Reading mutations in a minibinder against a DNA methyltransferase

The target is methylated-DNA--[protein]-cysteine S-methyltransferase from Actinomycetaceae.

Target sequence: MLTWTTTSSPLGELMLMATEKGIVRVAFEREGFGAVRERVARALGAGLVEDARPFAEAESQLDGYWSAGRRAFDLPLDWSLTSGFHGEVERLLPSIPYGETLTYSRLAALAGRPKAHRAAASACARNPLPIIVPCHRVTRRDGGLGGYLGGIDAKRFLLDLEKAATR

Starting binder, 85 residues: MSRVEKVLEQVEEVHEEFLEEFYRRGLSPDTSDPDYRILLAIANFAFARSRKVAEREPDEEKALRILREMLRLAKEALERLRRRR

Structure prediction before any mutation:
Amino acid sequence: MLTWTTTSSPLGELMLMATEKGIVRVAFEREGFGAVRERVARALGAGLVEDARPFAEAESQLDGYWSAGRRAFDLPLDWSLTSGFHGEVERLLPSIPYGETLTYSRLAALAGRPKAHRAAASACARNPLPIIVPCHRVTRRDGGLGGYLGGIDAKRFLLDLEKAATR
Amino acid sequence: MSRVEKVLEQVEEVHEEFLEEFYRRGLSPDTSDPDYRILLAIANFAFARSRKVAEREPDEEKALRILREMLRLAKEALERLRRRR
């Protein structure tokens, strides 16, 4: 069974989705929540139920993150929507410290494929768990932000939030 | 008034001060300066989250914890706005 809820954030509404194993998807409003729910339900072969109760801890941790009182998430995650090299890259993202960034090239090297910076960028852009899994902390070598599922303004917001908290 | 309503009132007062200062400077929600857009987003989030929690959360202690976090966030946003004069 696939549960979901929406929650408030400074980036607008977010949608959270979970399986019995944990949080499986975080979506930004611009992605179209209905379309995201249908895609995830199809991918996992699961029925949809709106229920906020399983997300109480996730919402508490997100509130703490927005208030700069929490720098890392401690939530059970379900990685079922990703695999292969993309999954390997995405699992490395939490190792990037709060308030710091890596380049896509550096991330690719850490994932064992130093020449695969485009594939690393694709993994970040398709991260099903943004914010909680901090793909916003990866940028281009020239200082440009690159793509982001929530849009460039959201990525800028997250980086600036973390930078202000670490000053 | 209840403890929840008292904290909510404080959030609302800080939010009102933020908006007065923001618009007094001639800023708008679509300002090109990302720092001001971020502060407005934070202030508006703290307000909106607080009102929803006060209205919908039946557990008083949980509501108070969230509201106090939102009050801290709102005050920080106002302080940061004032420092950027």

All structures and outcomes described here are computed predictions, plausible but untested by experiment.

Round 1. Is it correct to say that R49V, in the binder's second helix, outperforms the starting design?

Result: Incorrect; it is predicted to bind far worse. Binder Arg49 forms a salt bridge with target Asp63. Valine is short and uncharged, so it cannot replace that pairing, and the variant finds no reliable position on the target. The starting design remains the current lead.

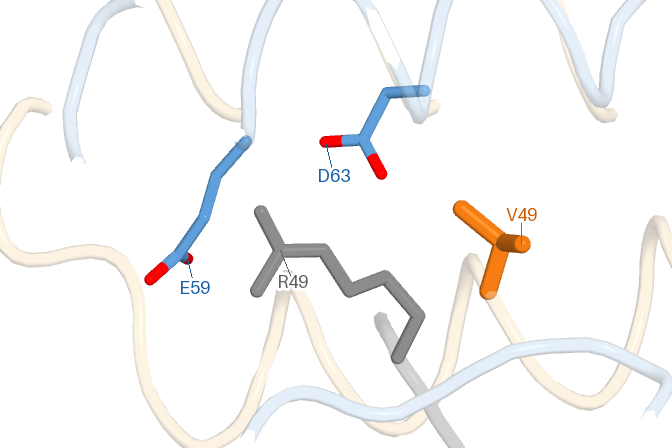
R49V beside target Glu59 and Asp63, with the old side chain gray, the new one orange and target residues blue. Only one of the repeated predictions is pictured each time, with dashes for its possible hydrogen bonds; the description keeps to bonds found in a majority of the models.

Round 2. Would K62Y, in the third helix, tighten or loosen the grip on the target?

Result: Neither, according to the prediction. Binder Lys62 only grazes target Ala56, while tyrosine reaches its backbone with a hydrogen bond. Such a bond may do little more than replace one to water. The mutation is not kept.

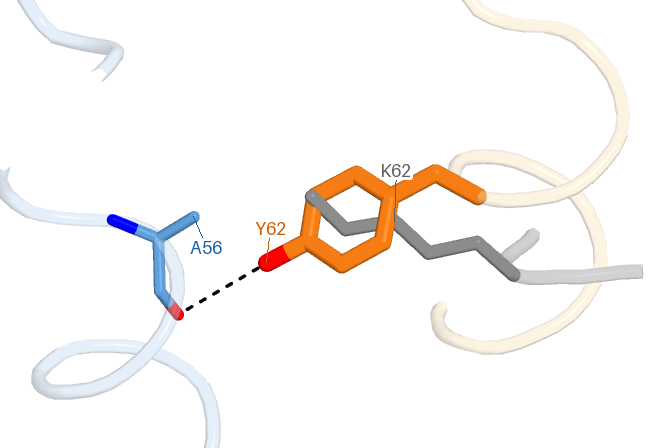
K62Y beside target Ala56.

Round 3. Does binding survive M70H, also in the third helix, intact?

Result: No, predicted binding weakens sharply. Binder Met70 has only slight contact with target Asp63, yet the histidine variant cannot be placed with confidence. That small contact does not explain so large a loss. Methionine stays.

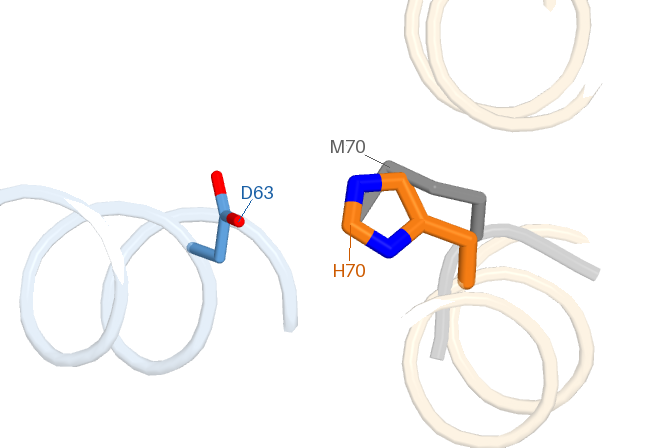
M70H beside target Asp63.

Round 4. Consider K52I, in the second helix. Does it raise, lower or preserve binding?

Result: It lowers predicted binding greatly. Binder Lys52 donates a hydrogen bond to target Ser8 and pairs with the negative charge of Glu13. Isoleucine can do neither, which may be why no convincing complex emerges. Lysine stays.

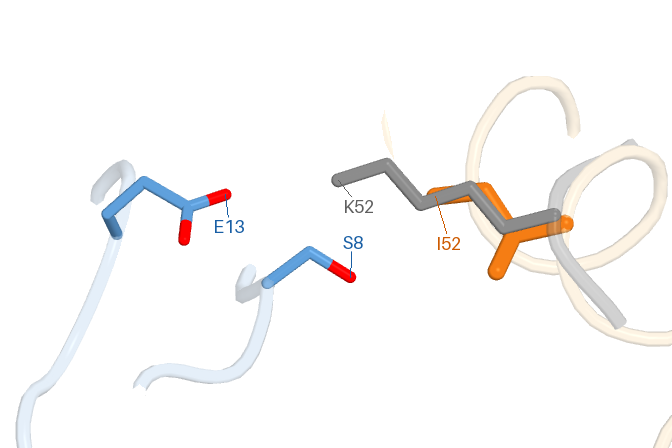
K52I beside target Ser8 and Glu13.

Round 5. Is F45W, in the second helix, a gain-of-affinity substitution?

Result: Yes, predicted affinity improves greatly. Binder Phe45 rests against target Ser8, Ser9, Pro10 and Trp66. The larger tryptophan keeps these contacts, extends to Asp63 and hydrogen bonds to the Ser8 backbone.

Elsewhere, binder Pro34 meets target Asp160, binder Arg37 forms a salt bridge with that same aspartate, and binder Ala41 touches target Pro10. The benefit may therefore involve better seating of the whole helix. This variant becomes the current lead.

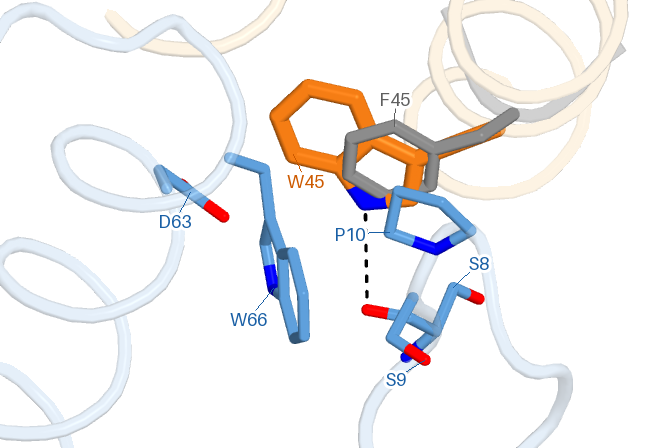
F45W among target Ser8, Ser9, Pro10, Asp63 and Trp66.

Round 6. True or false: relative to the current lead, A41G in the second helix would favor binding.

Result: True, and the predicted gain is large. Binder Ala41 sits against target Pro10 and Phe157, whereas glycine hardly touches either. Binder Ile38 also loses contact with Phe157, and binder Arg37 comes near the similarly charged target Arg156.

These changes do not explain the gain, and glycine usually makes a helix less stable. Removing the methyl group might let the helix settle differently, but that is conjecture. The current lead now carries F45W and A41G.

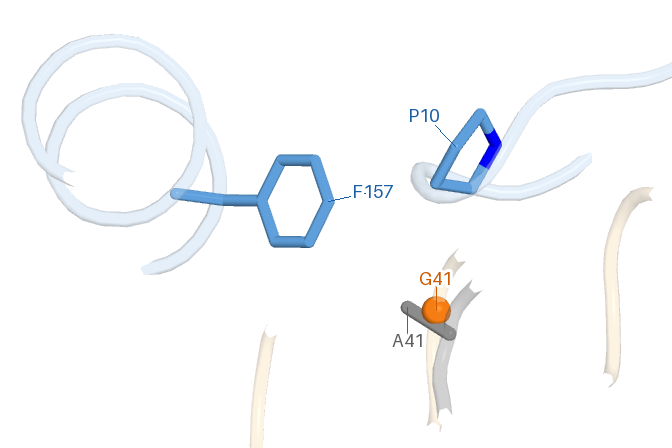
A41G beside target Pro10 and Phe157.

Round 7. Is it correct to say that I38R, in the second helix, outperforms the current lead?

Result: Incorrect; it underperforms by a wide predicted margin. Binder Ile38 lies against target Asp160 and Leu161. Arginine touches Phe157 and Leu161 instead, forming no salt bridge with Asp160, and binder Asp35 loses its bridge to target Arg167. The likely cost is a charge placed among hydrophobic groups without a partner. Isoleucine stays.

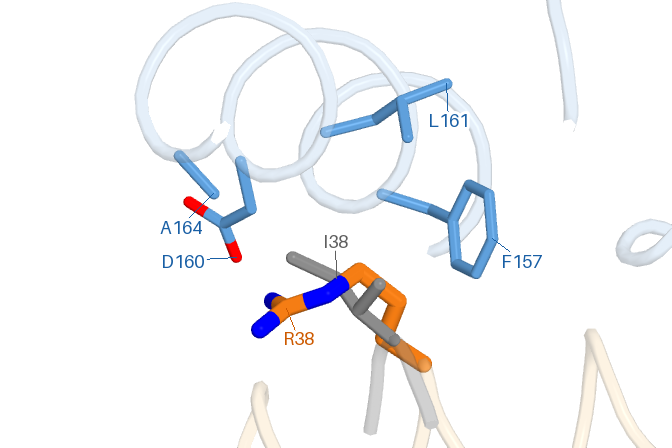
I38R among target Phe157, Asp160, Leu161 and Ala164.

Round 8. Would K52H tighten or loosen the grip on the target?

Result: It is predicted to loosen it. In the current lead, binder Lys52 hydrogen bonds to target Thr6 and forms a salt bridge with Glu13. Histidine, shorter and mostly neutral, merely brushes Thr6 and Ser8. Its rigid ring seems unable to bring a polar atom within bonding reach. The mutation is dropped.

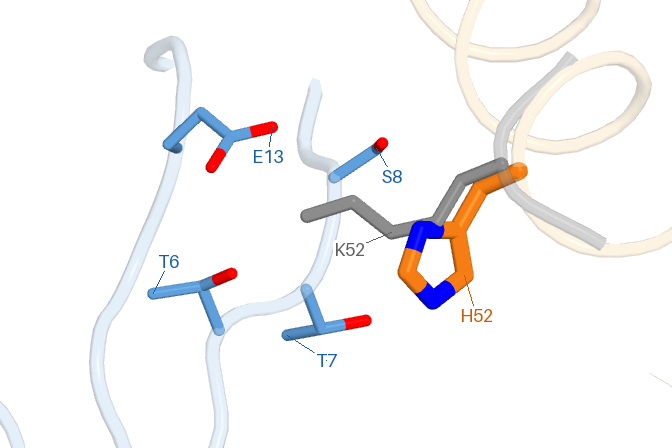
K52H near target Thr6, Thr7, Ser8 and Glu13.

Round 9. Does binding survive R49A intact?

Result: No, modelled binding weakens severely. Binder Arg49 now bridges both Glu59 and Asp63 of the target and also lies against Asp63. Alanine has neither the charge nor the reach for this acidic patch, and the variant has no dependable bound arrangement. Arginine stays.

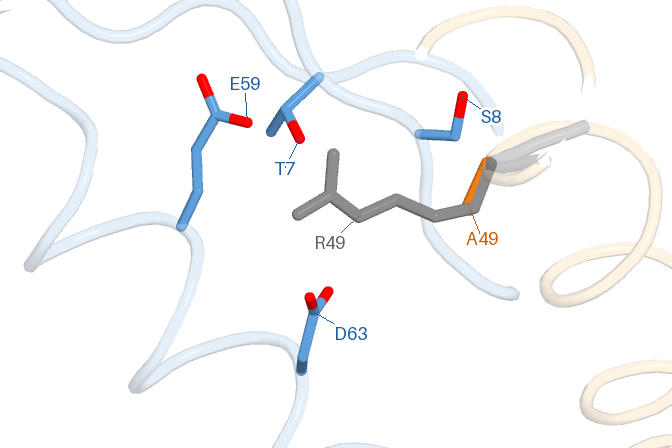
R49A laid onto the earlier design's pose, near target Thr7, Ser8, Glu59 and Asp63.

Round 10. Consider R49Q. Does it raise, lower or preserve binding?

Result: It lowers computed binding greatly. Glutamine is polar and fairly long, but cannot reproduce the salt bridges to target Glu59 and Asp63, and the binder's placement is again uncertain. Taken with valine and alanine, this suggests that the site needs arginine's charge, its length or both. The current lead is unchanged.

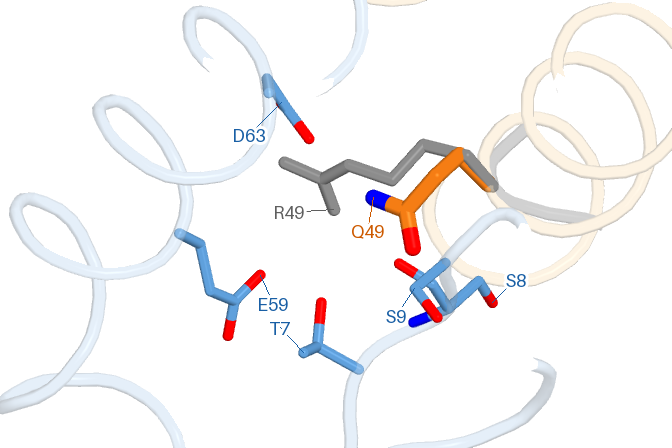
R49Q laid onto the earlier design's pose, near target Thr7, Ser8, Ser9, Glu59 and Asp63.

Round 11. Is W45T a gain-of-affinity substitution?

Result: No, it greatly reduces predicted affinity. Binder Trp45 spans target Ser8, Ser9, Pro10, Asp63 and Trp66, while threonine reaches only Ser9 and Pro10. Binder Arg37 moves clear of target Arg156 but loses its salt bridge with Asp160. New contacts from binder Ile38 to target Phe157 and from binder Met70 to target Asp63 apparently cannot make up for the missing ring. Tryptophan stays.

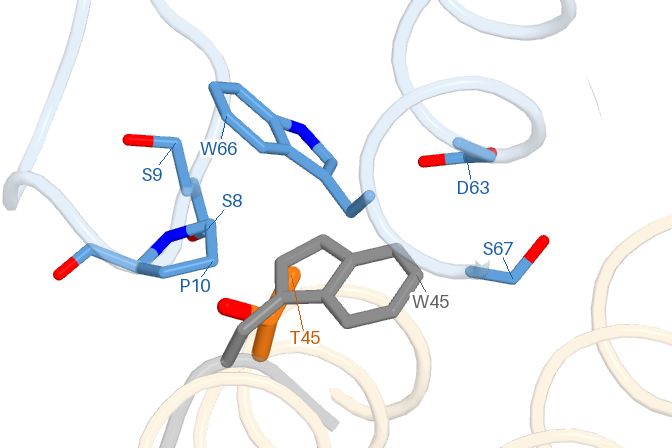
W45T among target Ser8, Ser9, Pro10, Asp63, Trp66 and Ser67.

Round 12. True or false: relative to the current lead, K52Q would favor binding.

Result: False; binding is expected to be about the same. Binder Lys52 gives up its bonds to target Thr6 and Glu13, but glutamine hydrogen bonds to Ser8, including its backbone, and binder Arg56 gains a bond to the target's Thr6 backbone. Set beside isoleucine and histidine, this suggests that well-placed hydrogen bonds can stand in for charge here. The current lead keeps lysine.

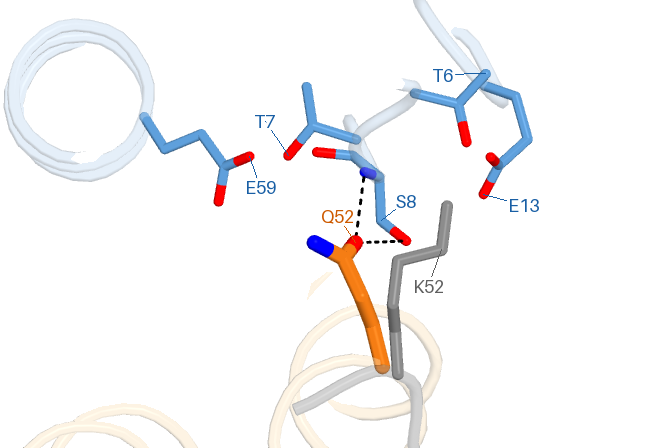
K52Q near target Thr6, Thr7, Ser8, Glu13 and Glu59.

Round 13. Is it correct to say that W45L outperforms the current lead?

Result: Incorrect; it is predicted to underperform. Leucine keeps tryptophan's contacts with target Ser8, Ser9, Pro10 and Trp66 but misses Asp63, which binder Met70 now touches. It covers more than threonine does and costs less, consistent with this site rewarding broad coverage. The mutation is not kept.

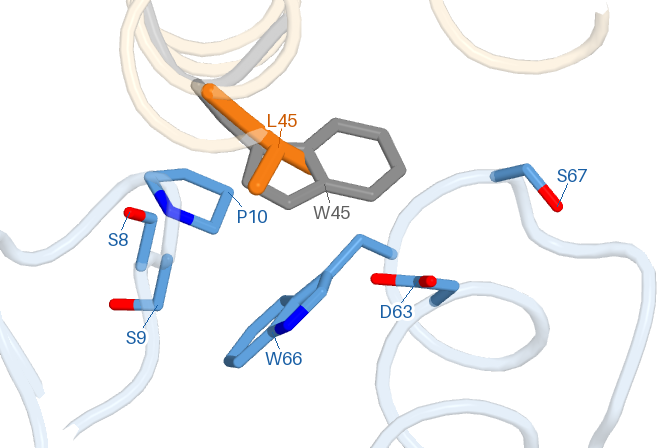
W45L among target Ser8, Ser9, Pro10, Asp63, Trp66 and Ser67.

Round 14. Would I42Q, in the second helix, tighten or loosen the grip on the target?

Result: It is predicted to tighten it. Binder Ile42 only skims target Pro10 and Trp66. Glutamine hydrogen bonds to the Trp66 backbone, and binder Trp45 gains contact with target Ser67. The gain plausibly comes from replacing an underused hydrophobic side chain with a polar one that has a partner. I42Q joins F45W and A41G in the current lead.

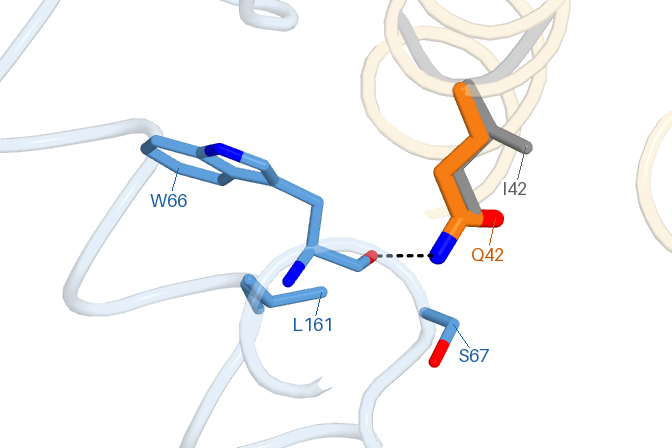
I42Q near target Trp66, Ser67 and Leu161.

Round 15. Does binding survive W45F intact?

Result: Yes, predicted binding is essentially intact. Phenylalanine loses tryptophan's contact with target Ser67 but holds Ser8, Ser9, Pro10, Asp63 and Trp66. Binder Arg49 gains contact with target Ser8, and binder Met70 with target Asp63.

In round 5 these two rings differed greatly. With Gly41 and Gln42 now in the binder, phenylalanine reaches Asp63 as it did not at the start, which may close the gap. A residue's value can depend on its neighbors. The current lead keeps tryptophan.

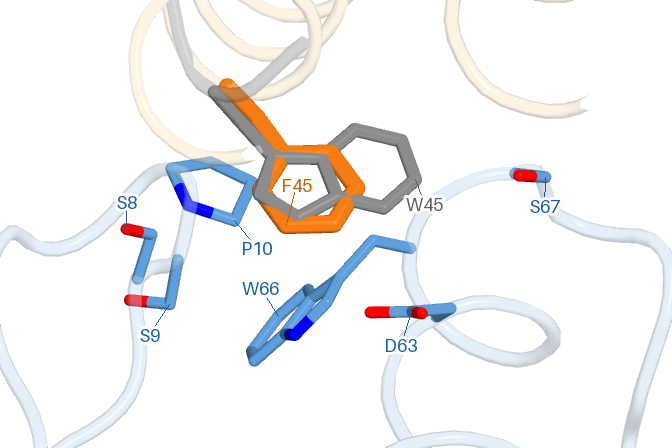
W45F among target Ser8, Ser9, Pro10, Asp63, Trp66 and Ser67.

Round 16. Consider D35E, near the start of the second helix. Does it raise, lower or preserve binding?

Result: It preserves predicted binding. Binder Asp35 makes only glancing contact with target Ala164, and glutamate does the same. The charge is unchanged and the extra length finds no new partner, so aspartate stays.

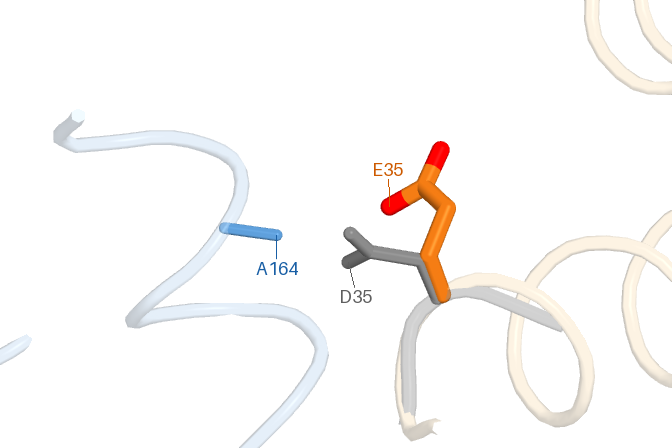
D35E beside target Ala164.

The best design overall is the round 14 variant, which carries A41G, I42Q and F45W and is predicted to bind far better than the start, with a confidently modelled interface.

Final sequence: MSRVEKVLEQVEEVHEEFLEEFYRRGLSPDTSDPDYRILLGQANWAFARSRKVAEREPDEEKALRILREMLRLAKEALERLRRRR

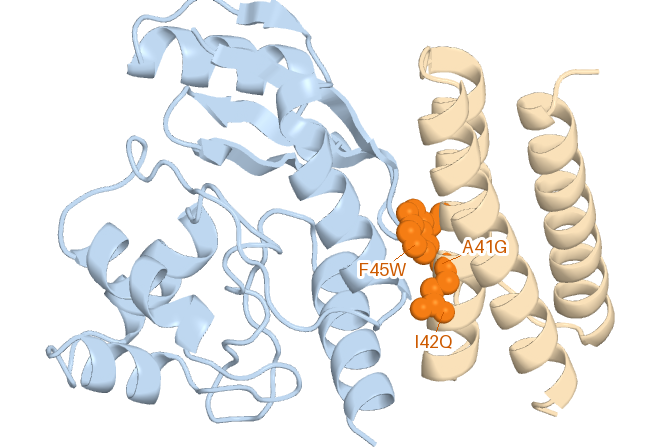
The whole final complex, with the target pale blue, the binder pale orange and the side chains that differ from the start as orange spheres.

What does this target want from a binder? The predictions favor an interface carried by the second helix, centered on binder positions 45, 49 and 52. At 45 they favor a large aromatic ring spanning the target surface from Ser8, Ser9 and Pro10 to Asp63 and Trp66. Tryptophan serves in both settings compared, while phenylalanine matches it only in the later one. At 49 they favor arginine, facing target Glu59 and Asp63. At 52 they favor a flexible hydrogen bond donor, lysine or glutamine, that reaches target Thr6 or Ser8.

Around this core, the predictions favor binder glycine at 41, glutamine at 42 to meet the target's Trp66 backbone, and isoleucine at 38 against target Leu161. Binder positions 35 and 62 appear indifferent to the single substitution tried at each. The changes to avoid, as modelled, are shorter neutral residues at 49, smaller nonaromatic ones at 45, isoleucine or histidine at 52, arginine at 38 and histidine in place of Met70.